Mutations in a nanobody designed against an HPr family phosphocarrier protein

The target is an HPr family phosphocarrier protein from Bacillales, a small bacterial protein that relays phosphate groups during sugar uptake.

Target sequence: MNKTYTIPFSEGLHARPASQFVQLVQDFDGHVQIDKEGKRINGKSVIHIMTLGAKKGDQLTIALTGEETAEAELFARLDDFFSA

The binder is a nanobody of 120 residues, with three variable loops called CDR1, CDR2 and CDR3.

Starting nanobody sequence: QVQLQESGGGLVQAGGSLRLSCAASGSLSSINVMGWYRQAPGKQRELVAAIDSGGDTKYANSVKGRFTISRDNAANTVYLQMNSLKPEDTAVYYCNVMDISRGGDITNYWGQGTQVTVSS

Folding the sequences together gives this model.
Amino acid sequence: MNKTYTIPFSEGLHARPASQFVQLVQDFDGHVQIDKEGKRINGKSVIHIMTLGAKKGDQLTIALTGEETAEAELFARLDDFFSA
Amino acid sequence: QVQLQESGGGLVQAGGSLRLSCAASGSLSSINVMGWYRQAPGKQRELVAAIDSGGDTKYANSVKGRFTISRDNAANTVYLQMNSLKPEDTAVYYCNVMDISRGGDITNYWGQGTQVTVSS
């Protein structure tokens, strides 16, 4: 399953928002992929997230591959995270 | 408080190899990045290689294929294997640890630096 989010943070997906994102997804039992303009990275990798160059207003498509209930739960948390 | 102990620098001829080590003492968070930066005379400090606690890596373009970063999570130690060394690799190499707390706070720790000199 995947969902697209618009980055709301003034600093983009850098520094504190990036570290908070990794903390949010770290324990998901499955794969987390982030796609930005066709560039696909491991969403559990803080290195790759911080080098993605994602800015406020950019769109990210997050794809989760795991148990269906766990995917739904993480997407609910991601909805909350990106509404901040 | 994290303290970093570096070793392995020195003088080597072009084409040679060196292996740098950096041990972190103290407690690191489960999410952290260990890596190496370098600063040559008259230049800015630049990233050489980094490896996160999950094993994902990043390399500067100038060292890809020649340098390999690795880590021992049980020992909180990061290694940089430097092969096919060139005179332009001459610099002070600094160990860096970026620690990420559960609250998302980022703390950077730096080593004192170790000189690497590559003679032609």
């Amino acid at each position: 399953m995947n969902k697209t989010y618009t980055i709301p943070f003034s600093e983009g997906l850098h520094a504190r928002p990036a570290s908070q994102f990794v903390q949010l997804v770290q324990d998901f039992d499955g794969h987390v992929q982030i796609d930005k303009e066709g560039k696909r990275i491991n969403g559990k990798s803080v290195i790759h997230i911080m080098t993605l160059g994602a800015k406020k207003g950019d769109q990210l498509t997050i794809a989760l591959t795991g148990e269906e209930t766990a995917e739904a739960e993480l997407f609910a948390r991601l909805d909350d995270f990106f509404s901040a | 408080q994290v303290q970093l102990q570096e070793s392995g620098g020195g003088l080597v001829q072009a084409g040679g190899s060196l292996r740098l080590s950096c041990a972190a003492s103290g407690s690191l968070s489960s999410i952290n990045v260990m890596g190496w930066y370098r600063q040559a005379p008259g230049k800015q400090r630049e990233l050489v290689a980094a490896i996160d606690s999950g094993g994902d890596t990043k390399y500067a373009n100038s060292v890809k294929g020649r340098f390999t970063i690795s880590r021992d999570n049980a020992a909180n130690t990061v290694y940089l294997q430097m092969n096919s060394l060139k005179p332009e690799d001459t610099a002070v190499y600094y160990c860096n640890v970026m620690d990420i707390s559960r609250g998302g706070d980022i703390t950077n720790y730096w080593g004192q630096g170790t000189q690497v000199t590559v003679s032609s």

The site on the target centres on two helical stretches. One presents Arg16, Ser19, Gln20, Val22, Gln23 and Gln26, and the other Val46, Ile47, His48 and Thr51. Around them lie the strand residue Asn42 and the loop residues Ala15, Asp27, Lys44 and Ser45. Residues are numbered sequentially along each chain, with no antibody numbering scheme, and every mutation is in the nanobody. All structures and effects described here are computed predictions for the binding interface, not measurements.

1. The first variant changes isoleucine 31 to tyrosine in CDR1, where the isoleucine rests against the target's Val22, Gln23 and Gln26. The mutation is predicted to strengthen binding and is carried forward. Tyr31 still touches Val22 and Gln26, and now also packs against Val46 and forms a hydrogen bond with its backbone, while the nanobody's Ile100 takes over the contact with Gln23. The longer, hydroxyl-tipped aromatic side chain probably helps by bridging the two helical stretches.

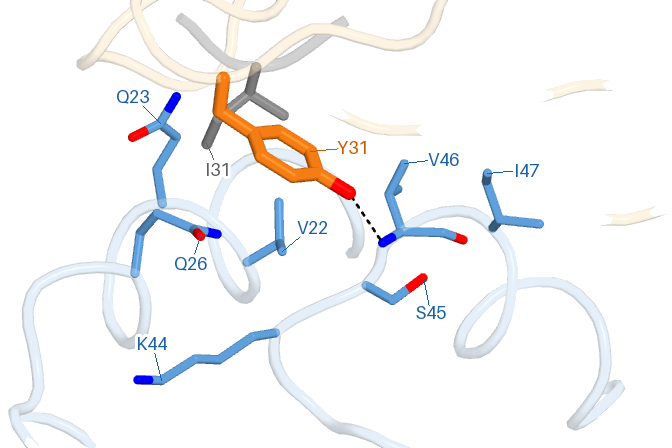
Isoleucine 31 to tyrosine near the target's Val22, Gln26 and Val46, with the old side chain gray, the new one orange and target residues blue. Here and below, any dashes link polar atoms that lie close in one sampled model; the discussion ignores those that don't recur across predictions.

2. This variant combines lysine 58 to tyrosine in CDR2 with isoleucine 100 to leucine in CDR3. Lys58 lies against the target's Ile47; Ile100 touches Ser19, Gln23 and Val46, and its backbone hydrogen bonds to Gln23. The pair ranks far lower than the best design so far and is dropped. No reliable binding arrangement emerges. Either the bulky ring or the shifted branch point of leucine could spoil the fit, and the two effects cannot be separated.

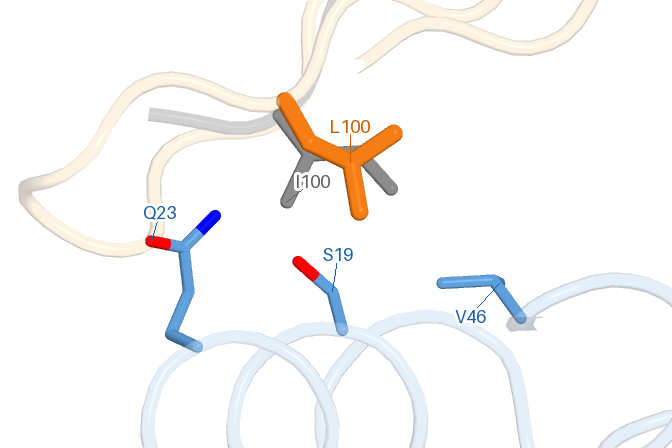
Isoleucine 100 to leucine beside the target's Ser19, Gln23 and Val46.

3. Next comes aspartate 52 to tyrosine in CDR2. The aspartate hydrogen bonds to the target's Ser45 and lies against Ile47. Predicted binding weakens greatly, so Asp52 stays. The variant cannot be placed on the target with confidence, plausibly because a large ring neither fits the space of a short carboxylate nor reproduces its hydrogen bond.

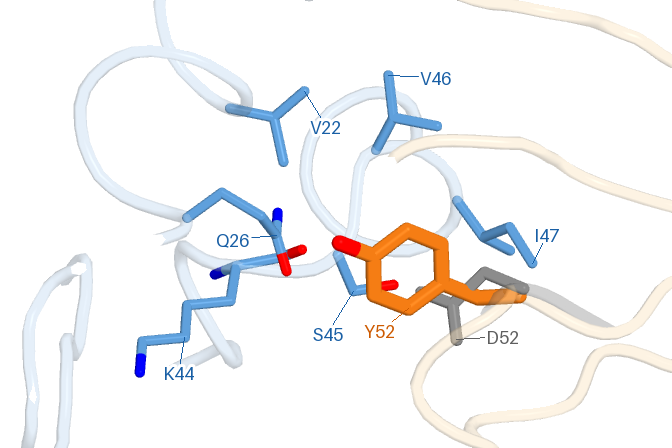
Aspartate 52 to tyrosine, with the variant laid onto the earlier design's pose, near the target's Lys44, Ser45, Val46 and Ile47.

4. The mutation here is serine 101 to threonine, at a CDR3 position whose backbone hydrogen bonds to the target's Gln23. The ranking is essentially unchanged, and serine is retained. Threonine makes the same bond. Because the contact runs through the main chain, an extra methyl group seems to have little to add or disturb.

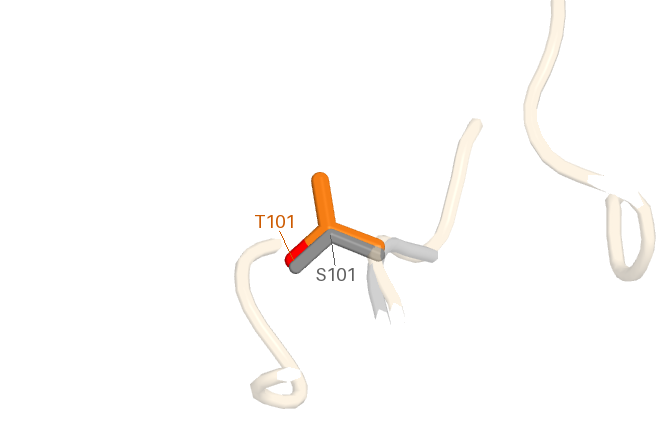
Serine 101 to threonine, with no target residue close enough to be drawn.

5. This variant changes aspartate 56 to valine in CDR2. The aspartate hydrogen bonds to the target's Asn42 and His48 and packs against Ser45 and His48. The mutation is predicted to weaken binding and is set aside. Val56 touches Ser45, Ile47 and His48, but both hydrogen bonds are gone. The added nonpolar contact apparently does not make up for removing a polar group from this polar edge of the site.

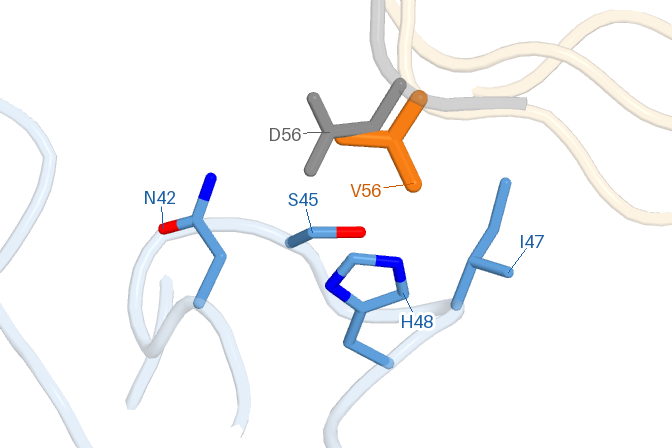
Aspartate 56 to valine among the target's Asn42, Ser45, Ile47 and His48.

6. Two mutations are made together, valine 33 to lysine in CDR1 and aspartate 52 to glutamate. Both original residues touch the target's Ile47, and Asp52 also bonds to Ser45. The variant ranks far lower, and neither mutation is kept. Its position on the target is uncertain. A charged lysine would be a poor partner for isoleucine, and glutamate may overreach Ser45, but either could be responsible.

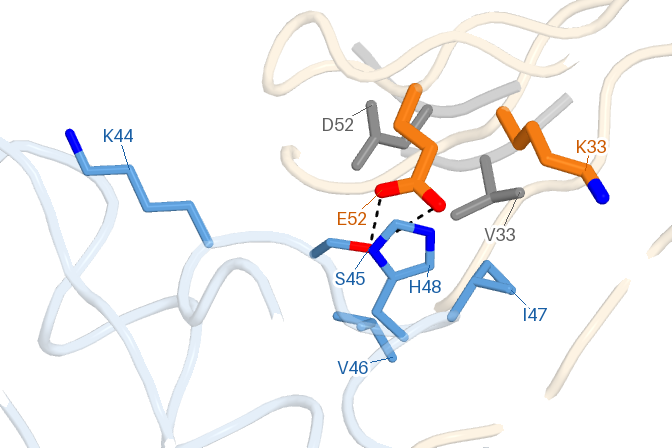
Aspartate 52 to glutamate and valine 33 to lysine near the target's Ser45, Val46 and Ile47.

7. Tyrosine 31 to arginine is paired with glycine 103 to glutamine in CDR3. Tyr31 spans the target's Val22, Gln26 and Val46, whereas Gly103 only grazes Arg16 and Gln20 in the best design so far. A large loss of binding is predicted, and the pair is discarded. There is no dependable model of the complex. Replacing the ring with a flexible, charged chain beside two valines is a plausible cause, although the glutamine may contribute.

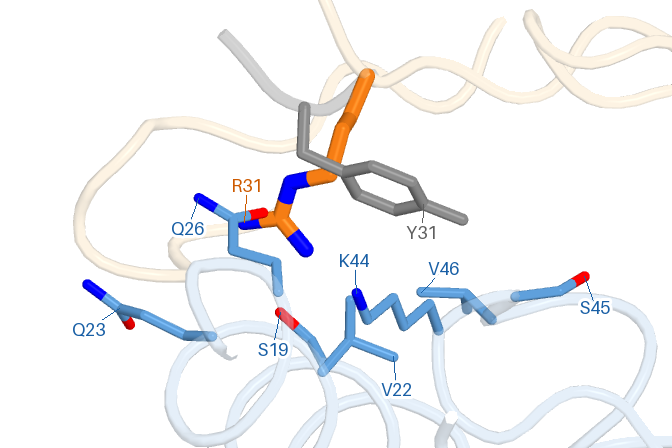
Tyrosine 31 to arginine near the target's Val22, Gln23, Gln26 and Val46.

8. The next variant changes glycine 104 to serine in CDR3, where the glycine backbone hydrogen bonds to the target's Ser19. It ranks far below the best design so far, so glycine remains. The backbone of Ser104 bonds to Gln23 instead, and contacts shift across the interface. The nanobody's Asp56, Arg102 and Ile106 gain packing against the target's Ile47, Asp27 and Gln20, respectively. However, Tyr31 loses its packing on Val46, Val33 leaves Ile47, and Asp52 loses its bond to Ser45. Even a small side chain here appears to force the nanobody into a less favorable position.

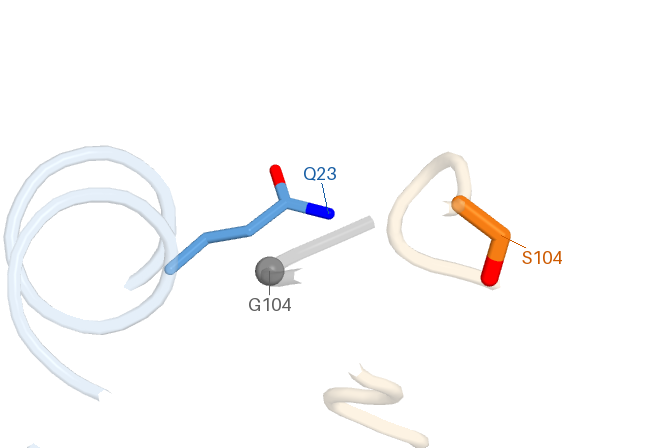
Glycine 104 to serine near the target's Gln23, with the old binder laid onto the new pose.

9. This variant combines tyrosine 31 to isoleucine, a return to the starting residue, with lysine 58 to leucine. Tyr31 touches the target's Val22, Gln26 and Val46, and Lys58 touches Ile47. Together the mutations are predicted to weaken binding, and they are not adopted. Ile31 returns to Val22, Gln23 and Gln26, giving up Val46, while Leu58 packs against Ile47 and Thr51. The nanobody's Met98 gains contact with the target's Met50, but Ile100 loses packing on Gln23 and Arg102 loses a salt bridge to Asp27. Given variant 1, removal of the tyrosine is the likelier cause.

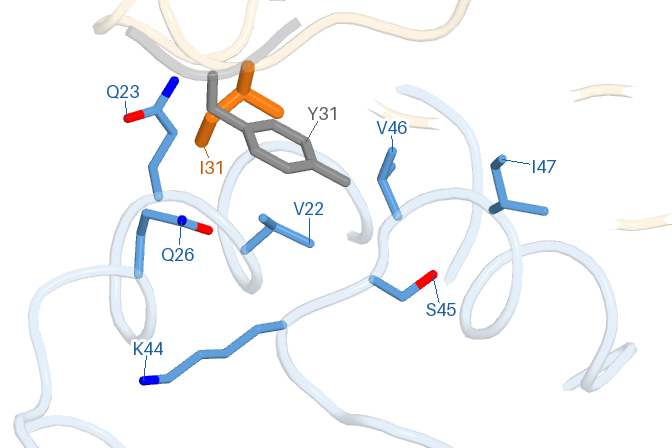
Tyrosine 31 to isoleucine near the target's Val22, Gln23, Gln26 and Val46.

10. The single mutation is arginine 102 to tyrosine, at the CDR3 residue that forms a salt bridge with the target's Asp27. The ranking falls sharply, and Arg102 is kept. The prediction does not settle on a trustworthy complex. Tyrosine cannot supply a positive charge, which suggests that the charge pair helps hold the loop at this end of the site.

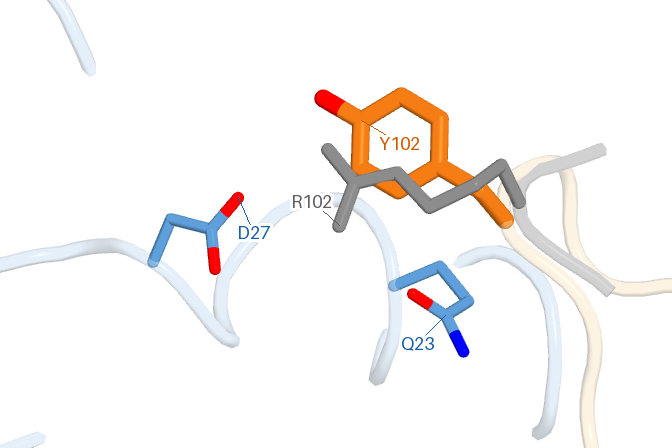
Arginine 102 to tyrosine beside the target's Gln23 and Asp27.

11. Both mutations in this variant lie in CDR1: tyrosine 31 to asparagine and valine 33 to alanine. Tyr31 covers the target's Val22, Gln26 and Val46, and Val33 meets Ile47. Binding is predicted to be much weaker, and the variant is dropped. No convincing placement is found. Both replacements are smaller and probably leave nonpolar target surface poorly covered, though their shares of the loss are unknown.

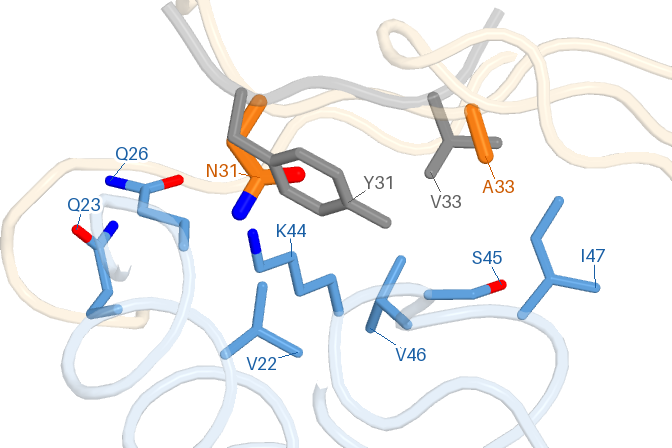
Tyrosine 31 to asparagine and valine 33 to alanine near the target's Val22, Gln26, Val46 and Ile47.

12. Aspartate 56 to asparagine is combined with glycine 103 to asparagine. Asp56 hydrogen bonds to the target's Asn42 and His48, and Gly103 has only marginal contact with Arg16 and Gln20. The variant ranks higher and becomes the best design so far. Asn56 gives up the hydrogen bond to His48, but keeps the one to Asn42, which valine lost, and still packs against Ser45 and His48. The backbone of Asn103 bonds to Arg16, as the glycine did in the starting design. Position 56 thus seems to suit a polar group without needing a charge, and CDR3 may be better seated, but neither mutation can be credited alone.

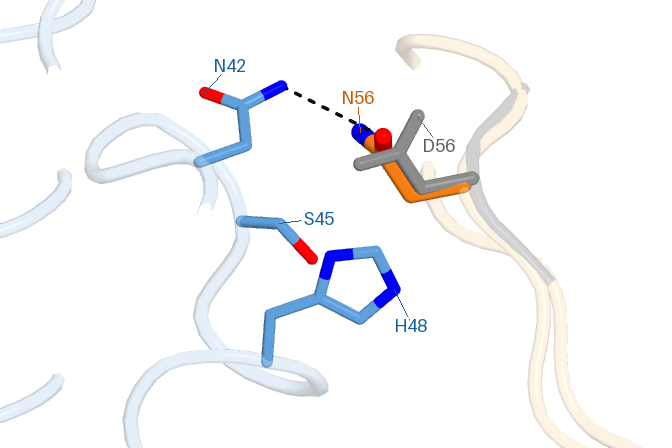
Aspartate 56 to asparagine beside the target's Asn42, Ser45 and His48.

13. This variant carries valine 33 to isoleucine and, in CDR3, aspartate 105 to glutamine. Val33 touches the target's Ile47, and Asp105 forms a salt bridge with Arg16. The combination is predicted to weaken binding substantially and is not retained. Ile33 reaches Val46 as well as Ile47, but Gln105 finds no lasting partner. The backbone bonds from the nanobody's Asn103 to Arg16 and from Gly104 to Ser19 disappear, as does the packing of Ile100 on Gln23. Losing the salt bridge may loosen CDR3, although an effect of the larger Ile33 cannot be excluded.

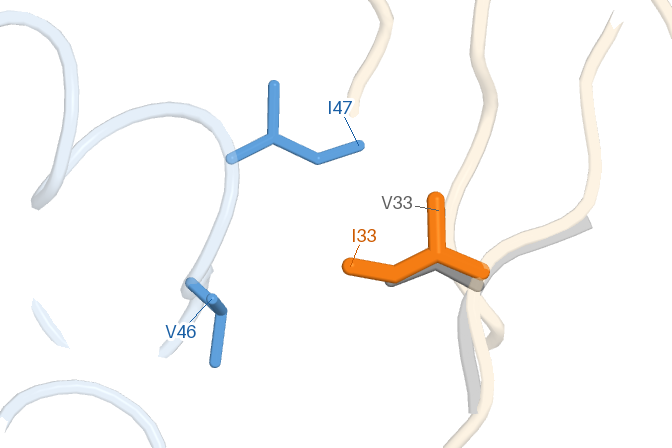
Valine 33 to isoleucine beside the target's Val46 and Ile47.

14. Valine 33 to alanine is now made alone, at the residue that packs against the target's Ile47. The variant ranks far lower, so valine stays. Ala33 still touches Ile47, and the nanobody's Tyr31 even gains a hydrogen bond to the backbone of the target's Lys44. These contacts do not explain the drop; looser packing after the loss of two methyl groups is one possibility.

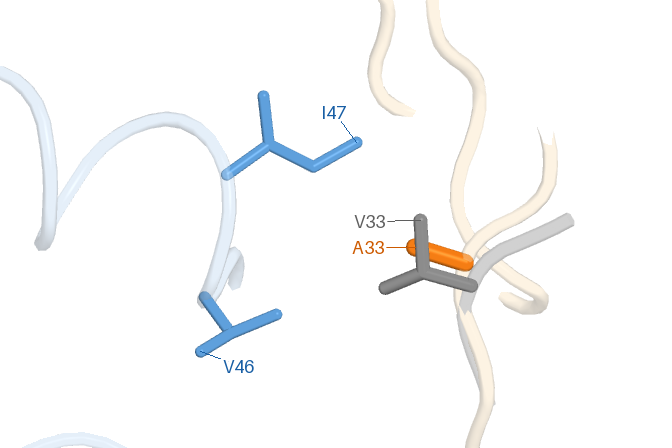
Valine 33 to alanine beside the target's Val46 and Ile47.

15. This variant changes only lysine 58 to leucine, where the lysine lies against the target's Ile47. Stronger binding is predicted, and the mutation joins the best design so far. Leu58 packs against Thr51, and the nanobody's Ala50 comes into contact with Ile47. A compact nonpolar side chain probably suits this patch better than a long, charged one. The result also supports attributing the decline in variant 9 to position 31, although the two backgrounds differ.

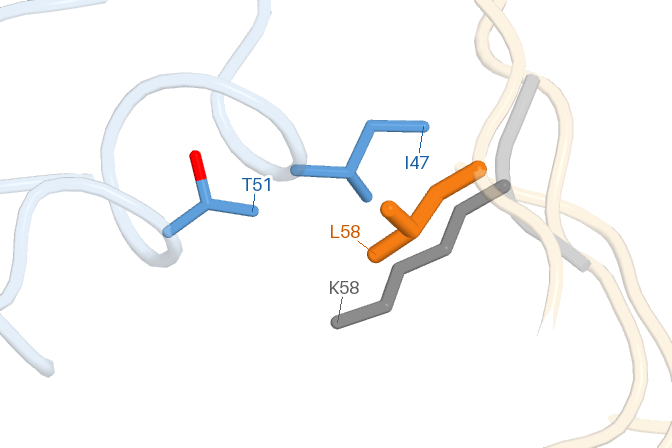
Lysine 58 to leucine near the target's Ile47 and Thr51.

16. The mutation is tyrosine 31 to serine, at the residue that packs against the target's Val22, Gln26 and Val46 and bonds to the Val46 backbone. It is predicted to weaken binding severely, and Tyr31 remains. The modelled complex is too uncertain to interpret. Serine keeps a hydroxyl but lacks the ring, so it probably can neither cover the valines nor reach the backbone.

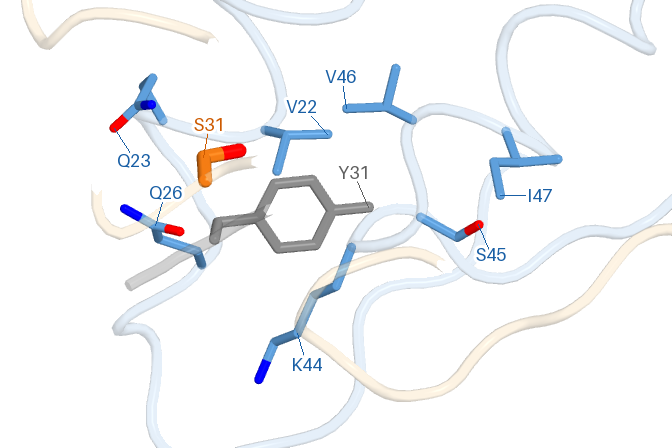
Tyrosine 31 to serine near the target's Val22, Gln26 and Val46.

17. This variant pairs threonine 57 to proline in CDR2 with isoleucine 106 to arginine in CDR3. The Thr57 backbone hydrogen bonds to the target's His48, and Ile106 rests on Ala15 and Ser19. The pair ranks much lower and is discarded. No credible binding geometry results. Proline restricts the backbone and lacks an amide hydrogen, while arginine brings a positive charge to a small packing site near the target's Arg16; either could account for the result.

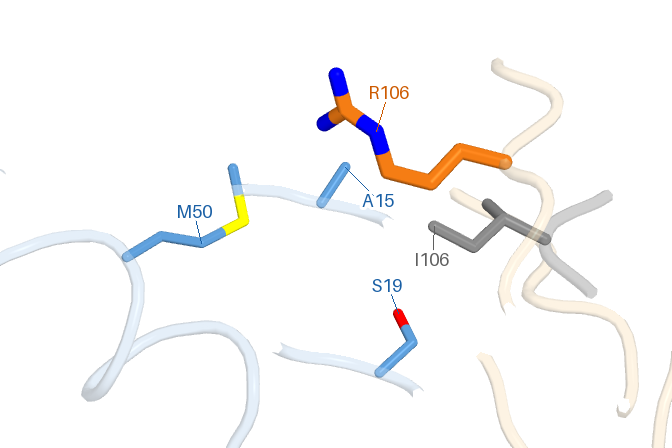
Isoleucine 106 to arginine near the target's Ala15, Ser19 and Met50.

The best design overall is variant 15, which carries isoleucine 31 to tyrosine, aspartate 56 to asparagine, lysine 58 to leucine and glycine 103 to asparagine. It ranks far higher than the starting nanobody, and its interface is predicted with confidence.

Final nanobody sequence: QVQLQESGGGLVQAGGSLRLSCAASGSLSSYNVMGWYRQAPGKQRELVAAIDSGGNTLYANSVKGRFTISRDNAANTVYLQMNSLKPEDTAVYYCNVMDISRNGDITNYWGQGTQVTVSS

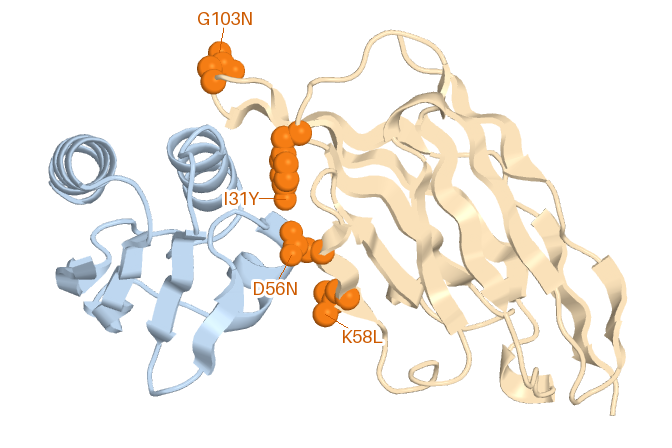
The final complex, with the target pale blue, the nanobody pale orange and the side chains that differ from the start shown as orange spheres.

For this target, the predictions favor well-fitted packing surrounded by polar contacts. In CDR1, they favor tyrosine at position 31, to span the target's Val22 and Val46 and bond to its backbone, and valine at 33 against Ile47. In CDR2, they favor a short polar residue, aspartate, at 52 for the target's Ser45, a hydrogen-bonding side chain at 56 for Asn42, and leucine at 58 against Thr51. In CDR3, they favor a positive charge at 102 opposite the target's Asp27 and glycine at 104 beside Ser19, while position 101 accepts serine or threonine. The evidence is less direct for the nanobody's Asp105, which pairs with Arg16, its packing residues Ile100 and Ile106, and the backbone bonds of Thr57 and Asn103, since these positions were changed only in pairs. The predictions argue against shrinking the side chain at 31 or 33, placing a bulky ring at 52 or a nonpolar residue at 56, adding a side chain at 104, and giving up the CDR3 salt bridges.